Reading mutations in a minibinder against a Bacteroidota glyoxalase superfamily protein

The target is a Bacteroidota protein of the glyoxalase/bleomycin resistance protein/dioxygenase superfamily, or possibly one domain of it. The site considered here combines helices, strands and loops, with a mix of charged, polar and hydrophobic side chains.

Target sequence: MSKLTVKTIDHVLISIPIGSRAEAVNFYTKILGFDYIAKDHTPTAEWFQLGDKQLHIREEENINNSESNRHLALVVENLEAAKTYLESQKIDISRSTKIEGRERIFFRDLWGNRFELVEIT

The binder is an 86-residue minibinder with an N-terminal loop and two helices.

Starting sequence: NDDNDNNPDKEPSPAAVRRSAAARRPLRLRMLQAMLPEVKAQIRRLRRALRAGRAGRAETARLRRKLRRRIRRLRQVIRRIRALLQ

Here is the predicted structure of the unmutated complex.
């Protein structure tokens, strides 16, 4: 008998404050450039396509995103271009000083959700 | 540089949390201000459609519900902008 056989991640869900849904769709599409998925009937979540995976964003009460360093790591093809773009949008970024064969940067969305960007080499 | 944002083994202090929220305020304000003309334009289009009077009974009801939602959205956006400017 094999253990739990997981093939891959299908999607990840993150949280935003109650009432922020329209702001979030604007931020993720217009500022971050994510592809919005309009066909879903789910009234509490907004869906975005990220490669062959999805990001889901849901309103929740009593969220504490800014109090945590938990994050998603997203792969980008060009980290310096991503950094330049985020800076052009006045999004604060931070960098890891560790050298482990990969460069990475961090930023937060408007509701404190933390993201890591890593470059494919 | 802010080392607290780069240290995954250490939760942000209350002061770091406040600084992070403050740093995001200008972008949130800019985005909310950009939403105003879009919502106002949506309201204008819905009012024009309703004034034209060409829609049937069910479509008119649908348009009025959509208009009410957009007006609520406009009020909400204005409230949030005012809160951020104080």
């Amino acid at each position: 008998m094999s253990k739990l056989t997981v093939k891959t991640i299908d999607h990840v869900l993150i949280s935003i404050p109650i009432g922020s849904r329209a702001e979030a769709v604007n931020f993720y599409t217009k500022i971050l450039g994510f592809d919005y998925i309009a066909k879903d009937h789910t009234p509490t979540a907004e869906w975005f396509q990220l490669g062959d995976k999805q990001l889901h964003i849901r309103e929740e009460e009593n969220i504490n995103n800014s109090e945590s360093n938990r994050h998603l790591a997203l792969v980008v093809e060009n980290l310096e271009a991503a950094k330049t773009y985020l800076e052009s949008q006045k999004i604060d970024i931070s960098r890891s000083t560790k050298i482990e064969g990969r460069e990475r940067i961090f930023f937060r969305d408007l509701w404190g959700n933390r993201f890591e960007l890593v470059e494919i080499t | 540089n802010d080392d607290n944002d780069n240290n995954p083994d250490k939760e942000p202090s209350p002061a770091a949390v406040r600084r992070s929220a403050a740093a995001r305020r200008p972008l949130r304000l800019r985005m909310l201000q950009a939403m105003l003309p879009e919502v106002k334009a949506q309201i204008r289009r819905l009012r024009r459609a309703l004034r034209a009077g060409r829609a049937g009974r069910a479509e008119t009801a649908r348009l009025r519900r959509k208009l009410r939602r957009r007006i609520r959205r406009l009020r909400q956006v204005i409230r949030r902008i005012r809160a951020l400017l104080q």

Every structure and binding effect described here is a computed prediction, not a measurement. Each variant is made from the running best and compared with it, and all mutations are in the binder. The first running best is the starting design, which cannot be placed reliably on the target.

Q: With N4M+P12A+L32Y, is predicted binding tightened or loosened? Binder N4 and P12 lie in the loop and L32 in the first helix, all without dependable contacts.

A: Loosened, by the look of the prediction, so the starting design stays. The variant has no reliable placement either, and the loss cannot be traced to any one mutation.

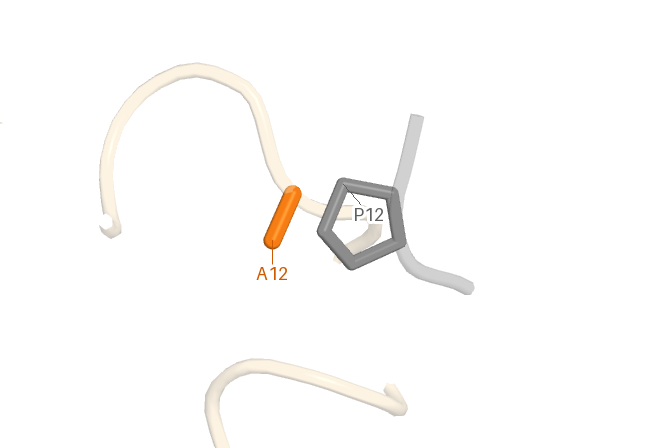
P12A with the binders superimposed, the old side chain gray and the new one orange; target residues, blue in close-ups, are too distant to appear here. Only one of the repeated predictions is pictured each time, with dashes for its possible hydrogen bonds; the text follows the consensus of the predictions, so the two can differ.

Q: Could you tell me whether A23G improves predicted affinity? Binder A23 sits in the first helix, with no established target partner.

A: No, predicted affinity drops, and A23 is kept. The binder's position remains uncertain. Glycine tends to destabilise helices, which is a possible cause.

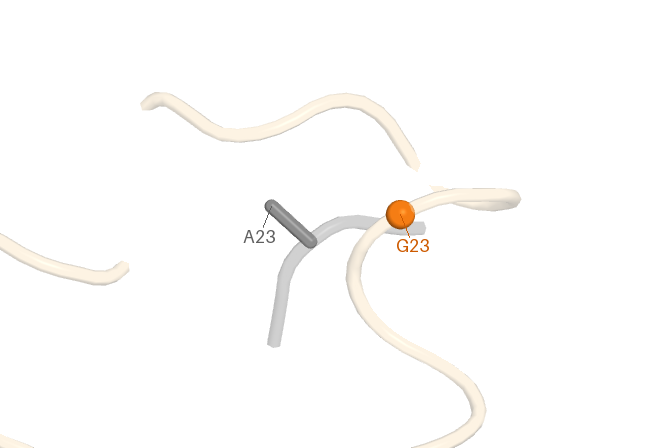
A23G with the binders superimposed and no target residue near enough to draw.

Q: How would you characterise the outcome of R28Y? It replaces a first-helix arginine whose contacts are unresolved.

A: Impaired binding is predicted, and the mutation is set aside. An aromatic ring replaces a positive charge, but without a trustworthy complex there are no contacts to explain the result.

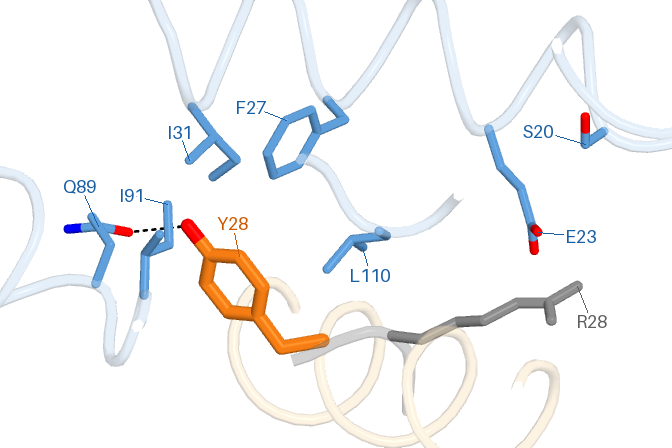
R28Y with target residues including E23, F27, I31 and L110.

Q: Can I order R28T, which replaces the same arginine, without worrying about losing predicted binding?

A: No, binding is expected to drop, so R28 stays. This variant also lacks a settled position. Threonine branches close to the backbone and fits helices less well than arginine, which may contribute.

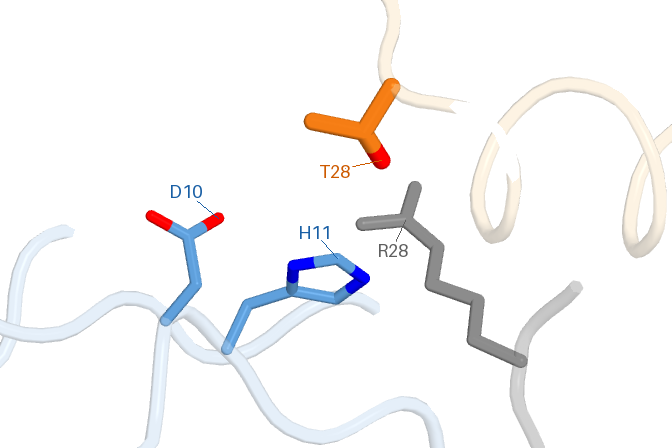
R28T with the binders superimposed, shown with target D10 and H11.

Q: Is predicted binding lost with R28K+R30N+R80F? Binder R28 and R30 are in the first helix and R80 in the second, none with an assignable partner.

A: Yes, predicted binding declines, and the starting design remains the running best. With three arginines changed together and still no credible docking, the cause is unclear.

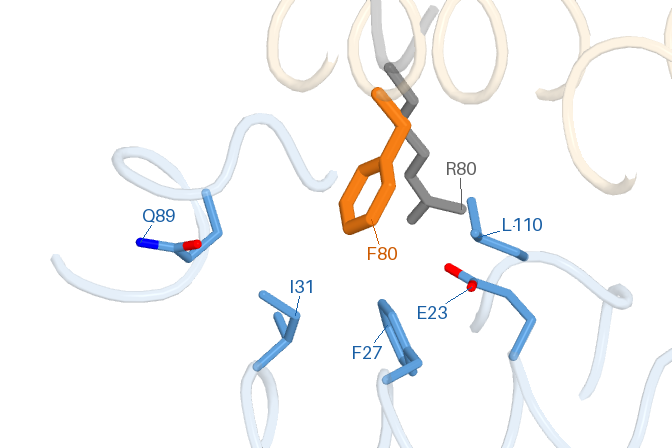
R80F with the binders superimposed, shown with target E23, F27, I31, Q89 and L110.

Q: Does L27V tighten or loosen modelled binding? Binder L27 is another first-helix residue with undetermined contacts.

A: It appears to loosen modelled binding, and L27 is retained. Valine is smaller than leucine, but neither design is placed well enough to show whether packing changes.

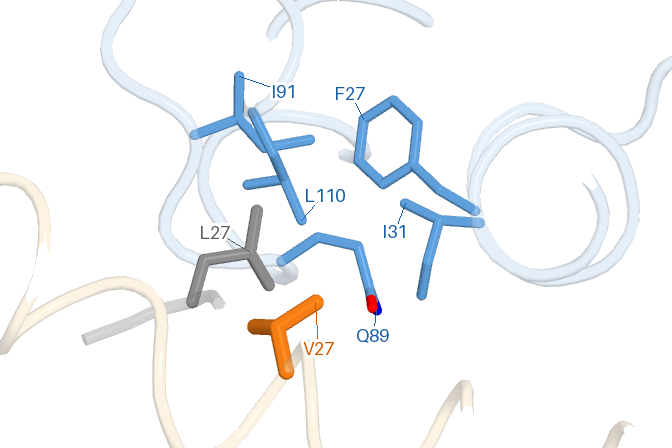
L27V with target F27, I31, Q89, I91 and L110.

Q: Does R80K improve the binder's predicted affinity? The original arginine, in the second helix, has no contacts that can be trusted.

A: Yes, predicted affinity improves greatly, and this variant becomes the running best. The binder now takes a well-defined position, with K80 forming a salt bridge to target E23 and a hydrogen bond to the backbone of target G19. A positive hydrogen-bond donor plausibly suits this pairing of an acid and a loop backbone. Arginine offers that chemistry too, so the contacts do not explain why lysine does so much better here.

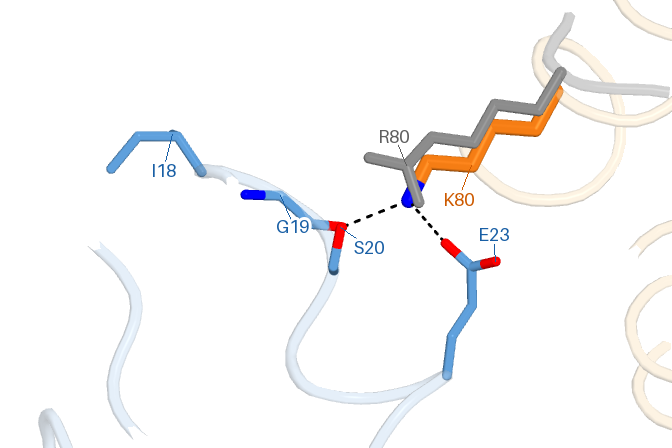
R80K with target I18, G19, S20 and E23.

Q: What is the binding outcome of P12D+S20K+L27K? Binder P12 rests against target E67, S68 and N69. In the first helix, S20 grazes target R108, and L27 lies against target I91 and L110.

A: Severely impaired binding is predicted, so the R80K design stays. The variant no longer docks reliably. Putting a charge against hydrophobic I91 and L110 could be costly, as could losing the proline's packing and rigidity, but these effects cannot be separated.

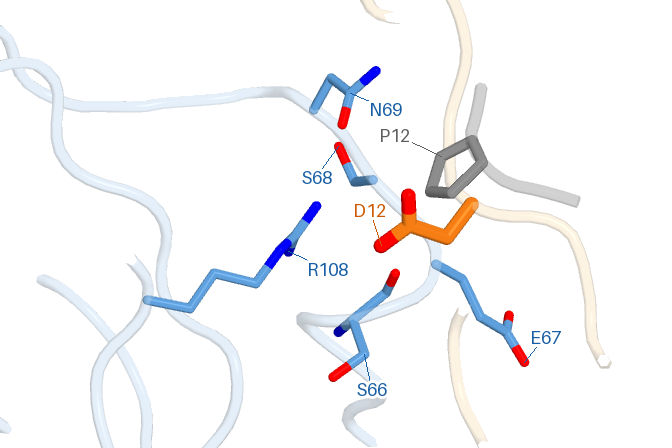
P12D with the binders superimposed, shown with target S66, E67, S68, N69 and R108.

Q: Can I order R73I and expect to keep binding? Binder R73, in the second helix, leans on target A22.

A: Yes, binding is predicted to improve, and R73I joins R80K in the running best. I73 sits against the same alanine. Since A22 offers only a methyl group as its side chain, a shorter, uncharged neighbour probably suits it better than arginine does.

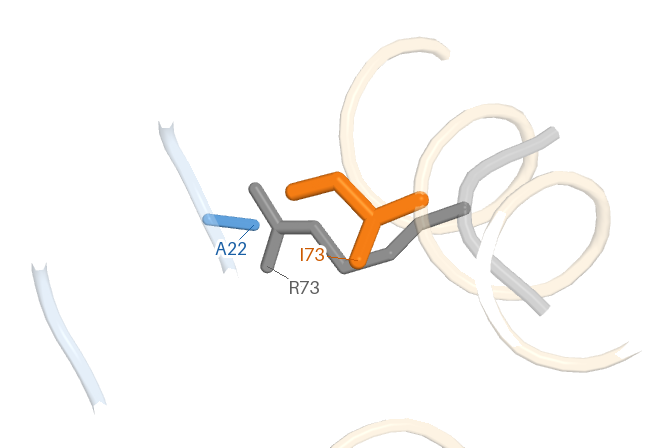
R73I with target A22.

Q: Is modelled binding lost with N6L+R24D+R28E? Binder N6, in the loop, brushes target S94 and R95. In the first helix, R24 hydrogen-bonds to target S66 and the backbones of D109 and L110, while R28 forms a salt bridge with target E23. Both arginines also press against L110.

A: Yes, modelled binding declines sharply, and none of these mutations is kept. No dependable complex remains. The charge reversals are plausible causes, since aspartate cannot donate arginine's hydrogen bonds and glutamate would repel target E23, though neither is tested alone.

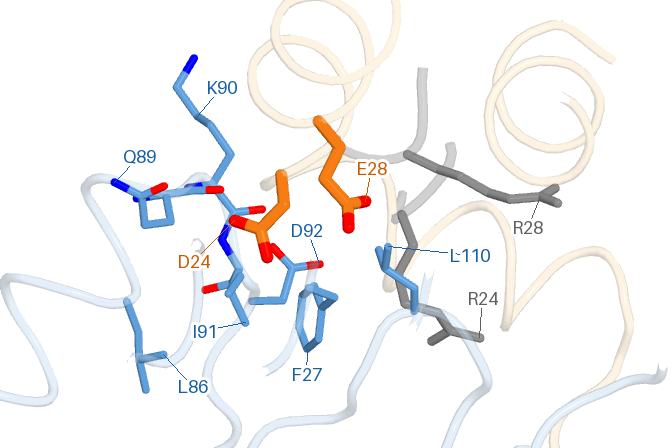
R24D+R28E with the binders superimposed, shown with target residues including F27, I91, D92 and L110.

Q: With I73T, is computed binding tightened or loosened? Binder I73 currently rests on target A22.

A: Seemingly neither, in the prediction, and I73 stays. Threonine only skims A22, while binder R30 gains a hydrogen bond to the backbone of target Q89. That bond may offset lighter packing, or position 73 may mainly need a compact, uncharged side chain.

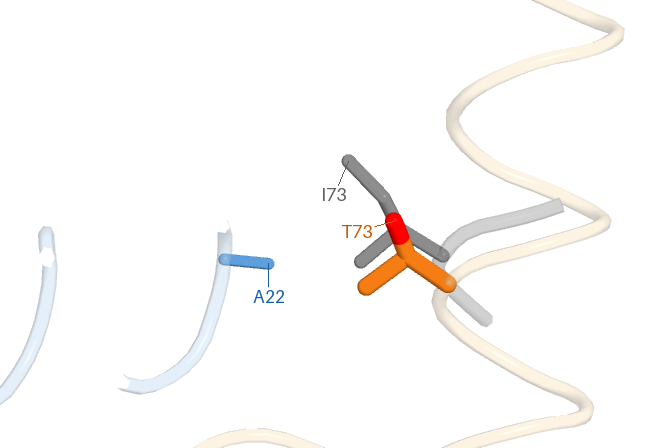
I73T with target A22.

Q: Could you tell me whether E11P+L27V+R70Q improves predicted affinity? Binder E11, in the loop, lightly touches target E67 and N69. Binder L27 nestles against target I31, I91 and L110, and R70, in the second helix, has no lasting contact.

A: Yes, predicted affinity improves, and all three mutations enter the running best. P11 keeps the same light contacts, V27 meets target K90 and L110, and Q70 has no regular partner. Binder R30 gains a hydrogen bond to the backbone of target Q89. Proline may stiffen the loop, but no single mutation can take the credit. L27V alone is unfavourable in the starting design, so either its context matters or its companions outweigh it.

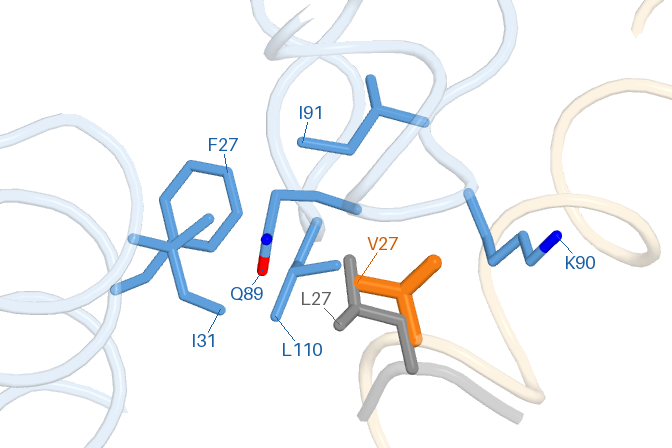
L27V with target residues including I31, K90, I91 and L110.

Q: How would you characterise R28Y in this running best? Binder R28 pairs with the charge of target E23 and lies against L110.

A: Essentially unchanged binding is predicted, and the mutation is not adopted. Y28 hydrogen-bonds to E23 and packs against both E23 and L110. The hydroxyl and ring apparently make up for the lost salt bridge, although the same mutation is a setback in the starting design.

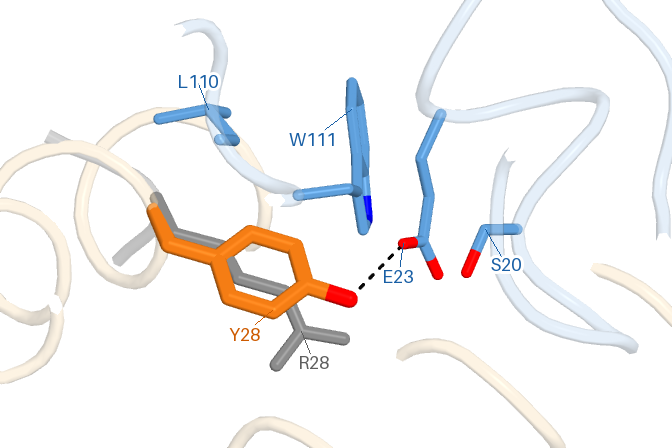
R28Y with target S20, E23, L110 and W111.

Q: Can I order L74K without risking predicted binding? Binder L74, in the second helix, has no consistent contact with the target.

A: Yes, predicted binding should hold about steady, and the running best is unchanged. K74 has no consistent contact either, which probably explains the tolerance. Binder D5 gains a salt bridge to target R108, with no evident net benefit.

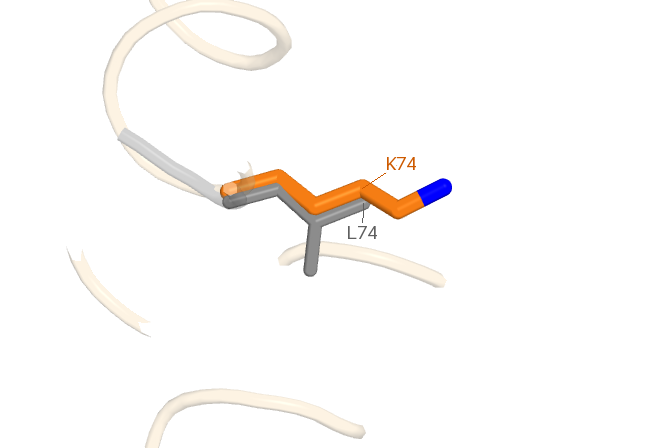
L74K with no target residue near enough to draw.

Q: Is predicted binding lost with D5Y+P12Q+L32K? Binder D5 grazes target N69 and R114, P12 lies along target E67, S68 and N69, and L32 rests against target E23.

A: Yes, predicted binding declines steeply, and the variant is dropped. The binder loses its defined position, even though lysine might seem a natural partner for E23. This is another large loss involving P12, which suggests that the proline matters, but the accompanying mutations could be responsible in both cases.

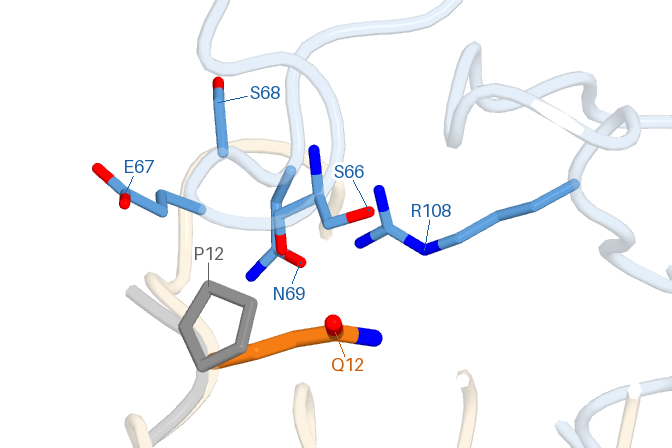
P12Q with the binders superimposed, shown with target S66, E67, S68, N69 and R108.

Q: With L32H alone, is modelled binding tightened or loosened? This first-helix leucine packs against target E23.

A: Greatly loosened, by the look of the model, so L32 stays. Histidine still touches E23, but binder R28 loses its salbridge to that residue and gains a hydrogen bond to the backbone of target L110. Binder K80 also loses its hydrogen bond to the backbone of target G19. A polar ring here seems to disturb the surrounding network in a way that leucine does not.

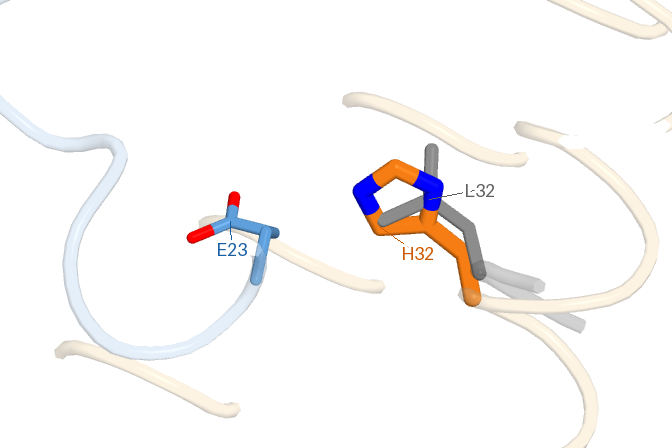
L32H with target E23.

Q: Does N7I improve predicted affinity? Binder N7, in the loop, uses its backbone to hydrogen-bond to target N69.

A: No, predicted affinity is about steady, and N7 is kept. I7 makes no persistent target contact, so that hydrogen bond probably contributes little on its own.

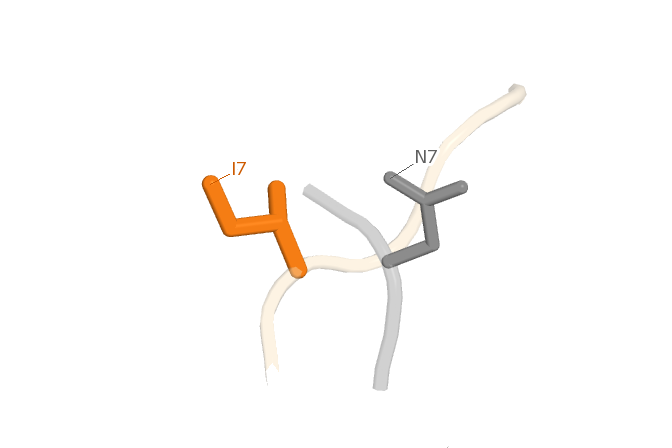
N7I with no target residue close enough to show.

Q: What is the binding outcome of R28Y+Q42E+K80R? Binder R28 and K80 both form salt bridges with target E23, with R28 also touching target L110 and K80 hydrogen-bonding to the backbone of target G19. Binder Q42, in the first helix, has no regular partner.

A: Improved binding is predicted, and this variant becomes the running best. Y28 hydrogen-bonds to target E23 and W111 and packs against both, as well as L110. R80 keeps the lysine's interactions, E42 has no lasting contact, and binder M35 loses its packing against target A22. The added contact with W111 may help, but R28Y alone is neutral in the same background, so the gain can only be assigned to the combination.

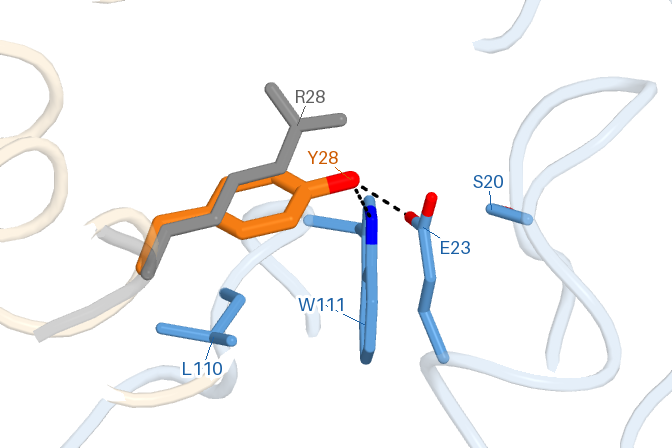
R28Y with target S20, E23, L110 and W111.

This last variant is the best overall, with a confidently modelled interface and far better predicted binding than the start. It carries E11P+L27V+R28Y+Q42E+R70Q+R73I, with position 80 back at its original arginine.

Final sequence: NDDNDNNPDKPPSPAAVRRSAAARRPVYLRMLQAMLPEVKAEIRRLRRALRAGRAGRAETARLRRKLRRQIRILRQVIRRIRALLQ

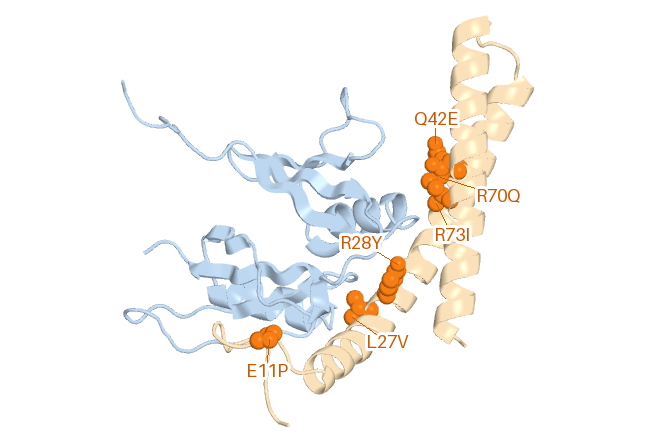
The whole final complex, with the target pale blue, the binder pale orange and side chains that differ from the start as orange spheres.

For this target, the predictions favour a binder that surrounds target E23 with complementary side chains. Binder position 80 supplies a positive charge that also reaches the backbone of target G19: lysine does far better in the starting background, while arginine serves in the final one. At binder position 28, arginine or tyrosine can bond to E23 while covering target L110, and tyrosine can also reach W111. Leucine at binder position 32 appears to support this arrangement.

Nearby, the predictions favour an uncharged isoleucine or threonine at binder position 73, facing target A22, and the better designs keep leucine or valine at position 27, against target L110. They also retain binder P12 along target E67 to N69 and binder R24 bonded to target S66 and the L110 backbone, although neither is tested alone. In the final model, binder M31 lies against a patch including target F27, I31 and L110, binder M35 meets target E23 and N26, and binder E38 pairs with target K30. No variant tests those three positions.

The predictions argue against histidine at binder position 32 and, less certainly because the mutations come in groups, against acids at 24 and 28, lysine at 27 or 32, and replacing P12. They leave more room at binder positions 7 and 74, where the mutations tried make little difference.